User: The target is bifunctional protein FolD from Dictyoglomus.

Target sequence: MGVILEGKPVAEKLEKEIKEKIQFYKSQGVIPTLCIVKVGKNAEAEAYAKSIEKFFSKIGINIERKNFNEEISLVDFKKIMKELEEDSAIHGVLILRPLPEELERGKAFQFLPTKKDVEGVTYENLGRLLVGEDSFHPCTPQAVLELLDFYQIPVEGKNVVVVGRSISVGKPLSLLLLNRNATITVCHSKTKNLVEFTKKAEILIVAIGKPYFVGKDMVGEGQVIIDVGTNVVDGKLVGDVNFEEVKDKVEYITPVPGGIGVITTRVLAMNLLKAVKKVEA

Starting binder: SAAEAEKKLLYLLMGAVGKQLRKKRREYKRTGDEAIAAQIDRLEKIFLALADRLLEVAGDDDDISHEVIGALHQQMLYSMGYDNDFNPEAQ

Predicted complex (target, then binder):
Amino acid sequence: MGVILEGKPVAEKLEKEIKEKIQFYKSQGVIPTLCIVKVGKNAEAEAYAKSIEKFFSKIGINIERKNFNEEISLVDFKKIMKELEEDSAIHGVLILRPLPEELERGKAFQFLPTKKDVEGVTYENLGRLLVGEDSFHPCTPQAVLELLDFYQIPVEGKNVVVVGRSISVGKPLSLLLLNRNATITVCHSKTKNLVEFTKKAEILIVAIGKPYFVGKDMVGEGQVIIDVGTNVVDGKLVGDVNFEEVKDKVEYITPVPGGIGVITTRVLAMNLLKAVKKVEA
Amino acid sequence: SAAEAEKKLLYLLMGAVGKQLRKKRREYKRTGDEAIAAQIDRLEKIFLALADRLLEVAGDDDDISHEVIGALHQQMLYSMGYDNDFNPEAQ
Repeated sequence: MGVILEGKPVAEKLEKEIKEKIQFYKSQGVIPTLCIVKVGKNAEAEAYAKSIEKFFSKIGINIERKNFNEEISLVDFKKIMKELEEDSAIHGVLILRPLPEELERGKAFQFLPTKKDVEGVTYENLGRLLVGEDSFHPCTPQAVLELLDFYQIPVEGKNVVVVGRSISVGKPLSLLLLNRNATITVCHSKTKNLVEFTKKAEILIVAIGKPYFVGKDMVGEGQVIIDVGTNVVDGKLVGDVNFEEVKDKVEYITPVPGGIGVITTRVLAMNLLKAVKKVEA
Repeated sequence: SAAEAEKKLLYLLMGAVGKQLRKKRREYKRTGDEAIAAQIDRLEKIFLALADRLLEVAGDDDDISHEVIGALHQQMLYSMGYDNDFNPEAQ
């Protein structure tokens, strides 16, 4: 049975660091403040916003809510983003999805202030990530790095396979690992002979949003398996990896729940504190 | 404990209602049917009531709360218009 790489110890370490930084800023009269932007109605986005508000408020982060009618124009949305950029009381901005189709076509999320882009989704932040300059990293890719660092799993020179190529996870994660001198192979739906790549990986990272996709026939002995997926099957939270089939064939495996997914909220808070430093500098 | 059992039930129900919401939203987008819009409105109210109750029963540093927040966070990211990484039909 492989060693289970639980996310909770990682989250606890990060939360200790977060609380120390919040206490420091508060002693200087600075209250870290995240603005959550929502356009239109969506119950899942509202539940997320309420949940983040409860957790962040408990650790000393202030939440501001800006809710707009779905008929808001792109021009007015741009004006609001400019106002948020100029407001020194707001350190980070998070835009919740979905956005109305007209805003999506107008690429509204690219007007998010780069220095306050705490999810790291603007093209400028992604470009800085690519070249290895200081930037906000998307939270889920960064959570993978935090877990690997915590368990002292080296990536330099390793054969690392990333299955998935989304702009929010697979692409930025692959670049972050490449910047750490990993040998990266990015696999996706058009990859021929996928199993040949997954079986040869020293570290296999799966981020495709398909429950139980990676089974025992796709893995081998000595591997490190990082499951980034979060899916709901029969009312249970499960990963992209079939944990029960795979756990006895590999050296290390993250669980779902209790793996990467519990770290992301702390990475978001860390990104906010990074933004506080930039705004208050 | 009873609180732990309630949290697990709330999470299960939120998952089920969330799945129905996504299905009905796709149907509404395809059809424009106001009866489906009314169903969406009712399901959204139920989802929020379940989420509100989960927040009421959750304690500080509750692992179930962080799993739910993490799942919603990833759902929010995967619903972004530029997240089209893995072709579902290639399964």

Model: Every structure and effect described here is a computational prediction, with no binding measurements behind it.

User: Is the Q39E, F86W, P88E mutant better, worse or the same as the starting binder?

Model: The same, by prediction, so the start remains the reference. The binder's loop residue F86 lies against target V163, H188, S189, I208 and F213. The larger tryptophan keeps these neighbors and also reaches K210. Binder positions 39 and 88 make no lasting contact before or after.

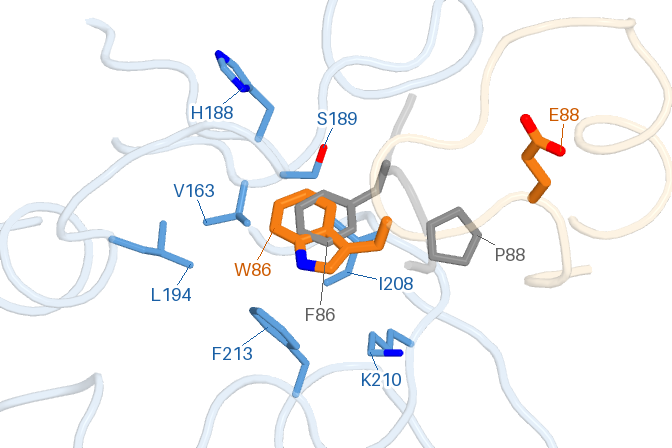
F86W and P88E near target H188, I208 and F213, with old side chains gray, new ones orange and target residues blue. Only one of the repeated predictions is pictured each time, with dashes for its possible hydrogen bonds; the text goes by what most predictions agree on, which may be fewer bonds.

User: Q74N: good idea or bad idea for binding?

Model: Neither, really. Predicted binding holds steady. In the binder's third helix, Q74 only grazes target T140, V228 and T230. The shorter asparagine hydrogen-bonds to T140, but that brings no net gain, and the swap is not kept.

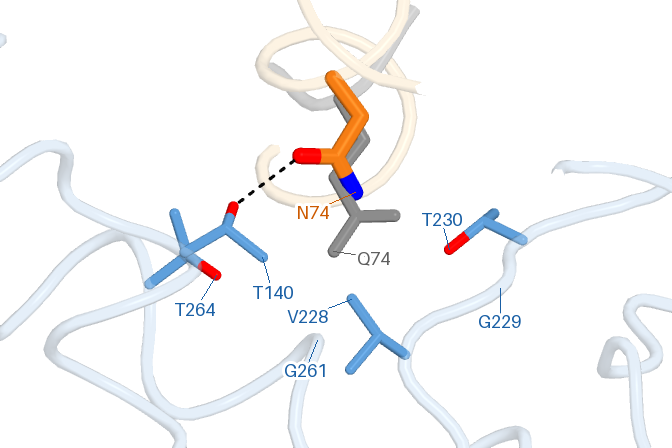
Q74N with target T140, V228 and T230.

User: Does E44F disrupt the binder's association with the target?

Model: Yes, predicted association is severely disrupted, and the swap is dropped. The binder's E44, in its second helix, rests against target A43. With phenylalanine there, the complex cannot be placed reliably. A bulky, nonpolar ring may suit this spot poorly, but there are no dependable new contacts to confirm that.

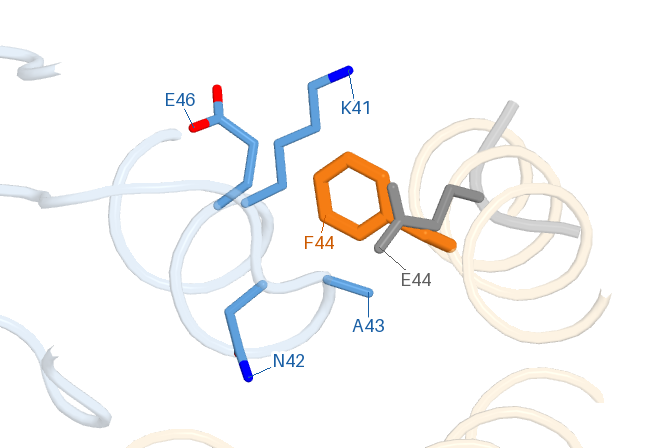
E44F with target K41, N42, A43 and E46.

User: How does L48M, D63E, Y82N compare with the reference?

Model: About the same in the prediction, so nothing carries forward. In the second helix, M48 keeps leucine's contacts with target A43 and E46 and adds A47 and K50. In the third, E63 trades a salt bridge to target K8 for one to R266. The loop's N82 loses tyrosine's contact with target I167 and only brushes R165. Gains and losses may cancel.

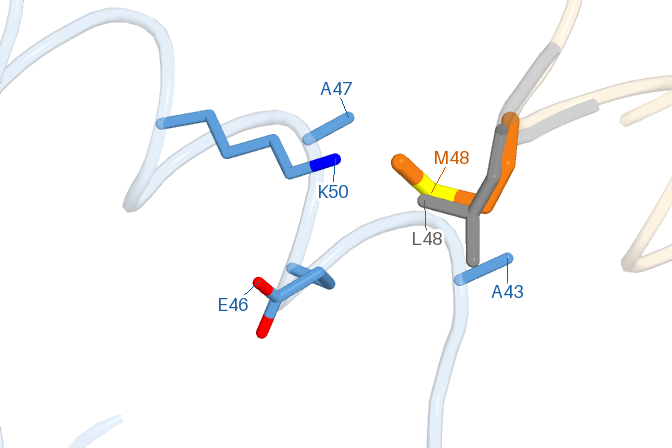
L48M with target A43, E46, A47 and K50.

User: Is Q74L, M76Q, D83Q a good idea?

Model: A good idea: predicted affinity rises, and this mutant becomes the reference. The binder shifts its pose, and L74 settles against target T230 and N231, where glutamine made only glancing contact. M76 lay against target Y48, L96 and R97, whereas Q76 meets E44, A45 and Y48 and hydrogen-bonds to the R97 backbone. Loop position 83 loses its faint contact with target S166, I167 and S168. The swaps arrive together, so none can take the credit alone.

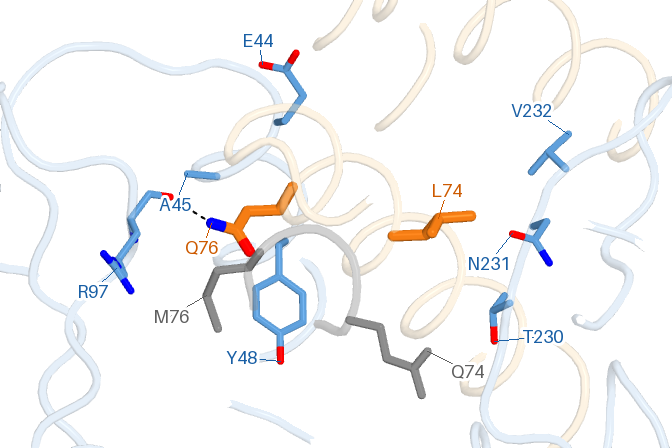
M76Q and Q74L with target E44, Y48, R97, T230 and N231.

User: Does H73F disrupt association?

Model: No, predicted association is promoted, making this the new reference. The binder's H73, in the third helix, contacts only target Y48 in the previous reference. The pose moves again, and F73 nestles among target E44, A45, Y48, L96 and R97. A nonpolar ring probably suits the surface formed by the tyrosine, the leucine and the carbon stems of the charged residues. This gain follows from a single swap.

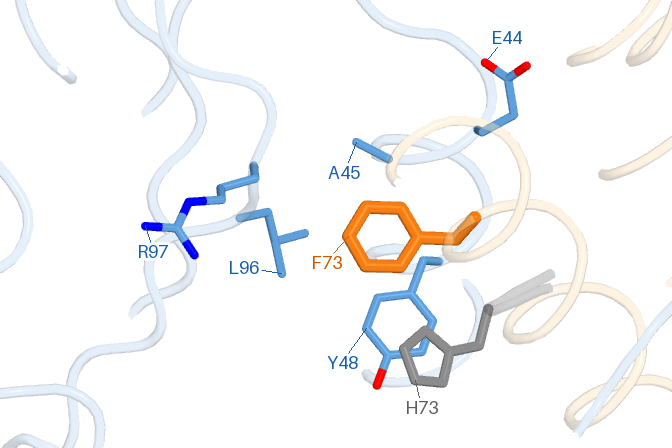
H73F with target E44, A45, Y48, L96 and R97, the old binder laid onto the new pose.

User: Is K29Q, E44Q, F73M better, worse or the same?

Model: The same, as modelled, and the reference stands. M73 keeps target E44, A45 and Y48 but loses L96 and R97. Binder Q44 removes a like-charge encounter with the target's own E44 and adds a hydrogen bond to the target's K41 backbone. Position 29, in the first helix, stays clear of the target. Methionine may be an adequate nonpolar substitute, or Q44 may mask a loss.

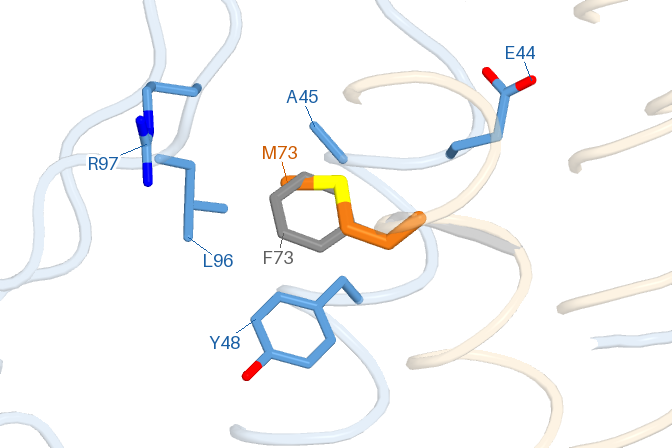
F73M with target E44, A45, Y48, L96 and R97.

User: L12V, I64L, Q83R: good or bad for binding?

Model: Neither. Computed binding is steady, so these are left behind. In the first helix, the shorter V12 keeps target G235 but loses D234. In the third, L64 rests against target P257 just as isoleucine does. R83 gives up glutamine's faint contact with target S166 and S168 and finds no stable partner.

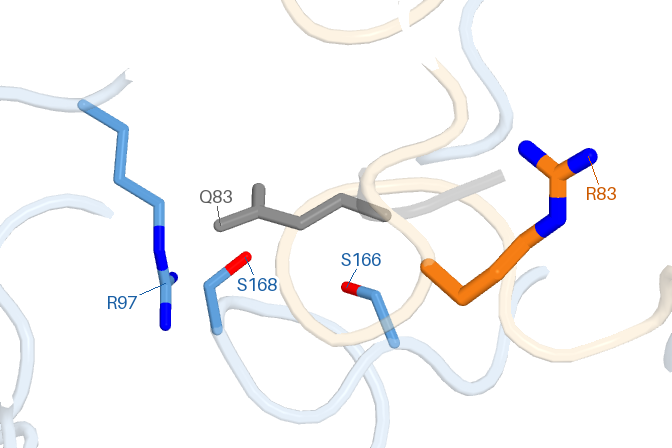
Q83R with target R97, S166 and S168.

User: Does E56H, F73P, Q83E disrupt association?

Model: Yes, predicted association weakens, and the mutant is set aside. P73 keeps only target E44 and Y48, losing A45, L96 and R97. Proline also lacks the backbone NH that helices use for hydrogen bonding, making it a plausible culprit, though it is not tested alone. E83 gains a salt bridge to target R97 and a hydrogen bond to S168, without rescuing the mutant. Binder position 56 stays off the target.

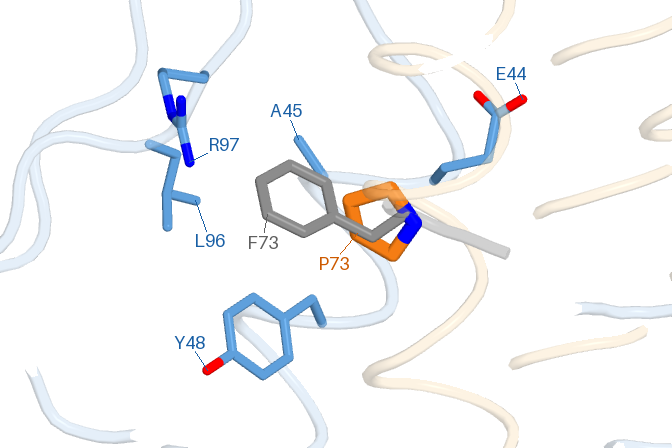
F73P with target E44, A45, Y48, L96 and R97.

User: Where does L55G, E56W, Q75F stand against the reference?

Model: Far worse, by prediction, so it is discarded. In the second helix, L55 lies along target K50, S51 and K54. Glycine loses all of this and tends to loosen helices, while W56, replacing a glutamate with no partner, merely skims target K54. In the third helix, F75 loses glutamine's hydrogen bond to the target's V232 backbone and meets target E44 instead. The pose shifts, and the binder's D52 loses its salt bridge to target K50. The damage cannot be pinned on one swap.

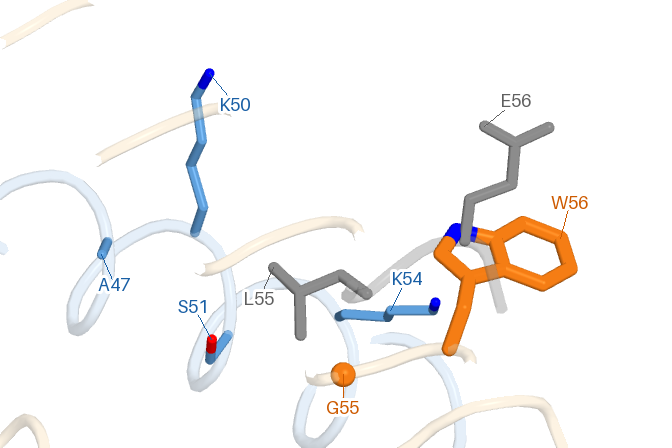
L55G and E56W with target A47, K50, S51 and K54.

User: Is L12E a good idea or a bad one?

Model: Neither: expected binding hardly moves, and leucine stays. Binder L12 leans on target D234 and G235, which glutamate only grazes. Since even an acid near D234 is tolerated, this contact probably contributes little.

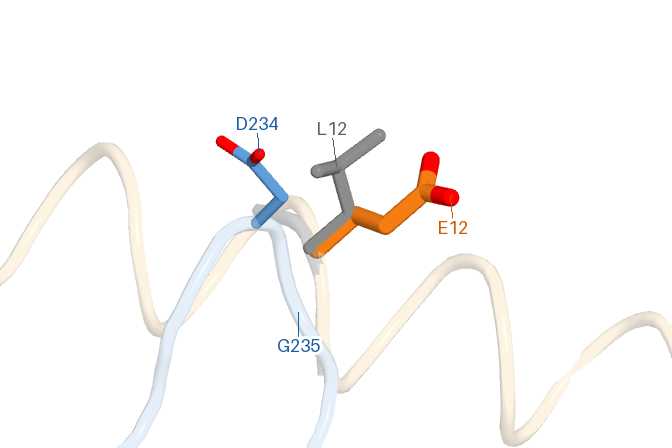
L12E with target D234 and G235.

User: Does F73H, Q76M, Q83D disrupt association?

Model: Yes, predicted association drops sharply, and the reference is retained. These swaps restore starting residues, leaving only L74 changed. The pose shifts, and H73 hydrogen-bonds to target Y48 and E119, giving up phenylalanine's contacts with E44, A45, L96 and R97. M76 loses glutamine's hydrogen bond to target N42 but lies against E44, A45 and Y48, while D83 just brushes target S166. The result fits the earlier gain from H73F and suggests that L74 alone cannot sustain the improvement.

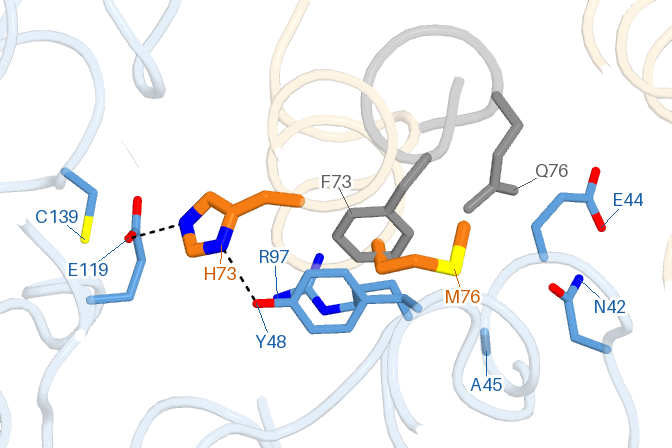
F73H and Q76M with target N42, Y48, R97 and E119, the old binder laid onto the new pose.

User: Is Q76S better, worse or the same?

Model: The same, as computed, so Q76 stays. Serine keeps the contact with target E44 but loses the hydrogen bond to N42. That bond appears dispensable, although small gains at binder D85 and F86 may compensate.

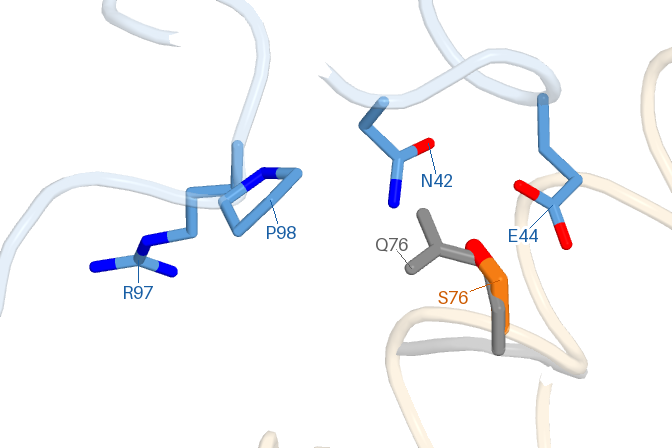
Q76S with target N42, E44, R97 and P98.

User: F86Y: good idea or bad?

Model: Neither, as predicted binding is level, and the swap is not adopted. Tyrosine keeps the ring's contacts with target H188, S189, I208, K210 and F213, and the backbone hydrogen bond to S189, losing only L194. The added hydroxyl finds no evident partner.

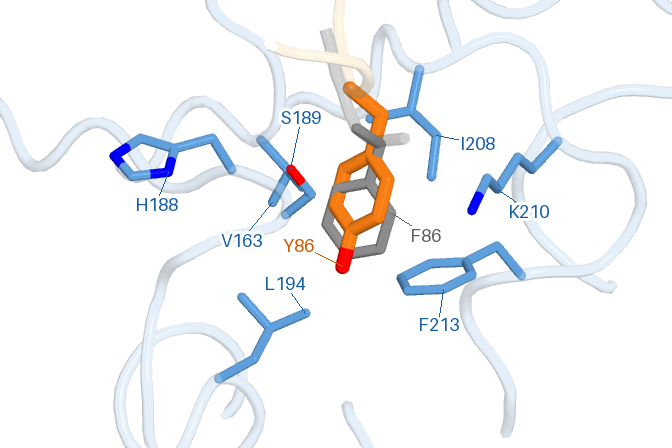
F86Y with target H188, S189, L194, I208 and F213.

User: Does F86W on its own disrupt association?

Model: No, predicted association is unaffected, and the reference is unchanged. Tryptophan stays against target H188, S189 and I208 but loses L194, K210, F213 and the backbone hydrogen bond. Binder D85 gains a hydrogen bond to target S189. The site seems to accept each aromatic ring tried about equally.

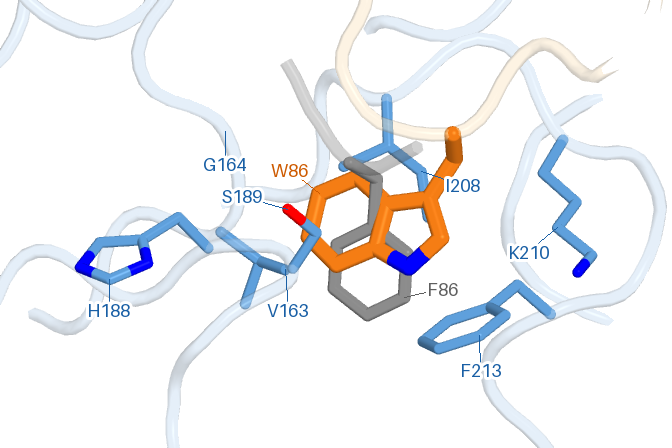
F86W with target H188, S189, I208, K210 and F213.

User: Which design comes out best overall?

Model: The one carrying H73F, Q74L, M76Q and D83Q. It is predicted to bind far better than the start, with a confidently modelled interface.

Final binder: SAAEAEKKLLYLLMGAVGKQLRKKRREYKRTGDEAIAAQIDRLEKIFLALADRLLEVAGDDDDISHEVIGALFLQQLYSMGYQNDFNPEAQ

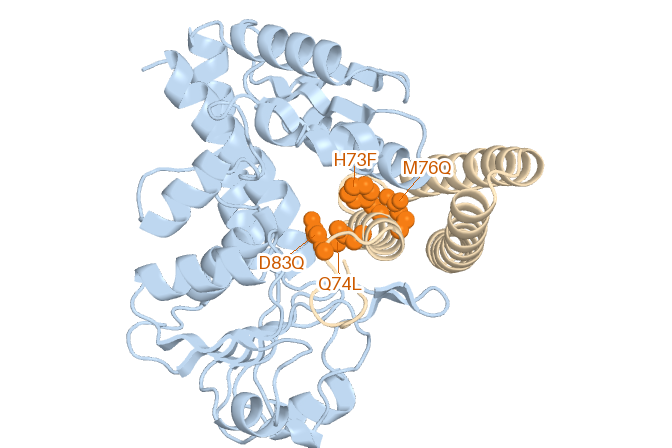
The whole final complex, target pale blue and binder pale orange, with side chains that differ from the start as orange spheres.

User: What does this target want from a binder?

Model: The predictions most clearly favor a sizeable nonpolar side chain at binder position 73, against target Y48, L96 and R97. Phenylalanine beats histidine, and methionine is tolerated alongside other swaps. Nearby, L74 and Q76 belong to an improved mutant, but neither is shown to be essential, and serine serves equally at 76.

The rest of the modelled interface pairs nonpolar contacts with polar links. The binder's second helix lays F47, L48 and L55 along the target helix from A43 to K54, with a salt bridge from binder D52 to target K50. In the third helix, D63 pairs with target R266, while E67 and Q75 hydrogen-bond to the target backbone at G258 and V232. In the tail, Y82 lies against target R97 and P98, D85 hydrogen-bonds to target R165 and S166, and position 86 accepts phenylalanine, tyrosine or tryptophan beside target H188 and I208. Many of these contacts are never tested singly, and binder position 12 appears forgiving.

The predictions argue against phenylalanine at binder position 44, where glutamate or glutamine fits, and against histidine at 73. Proline at 73 and the combination of G55, W56 and F75 also look best avoided, though that evidence comes from grouped swaps. An added hydrogen bond or salt bridge does not by itself guarantee better predicted binding.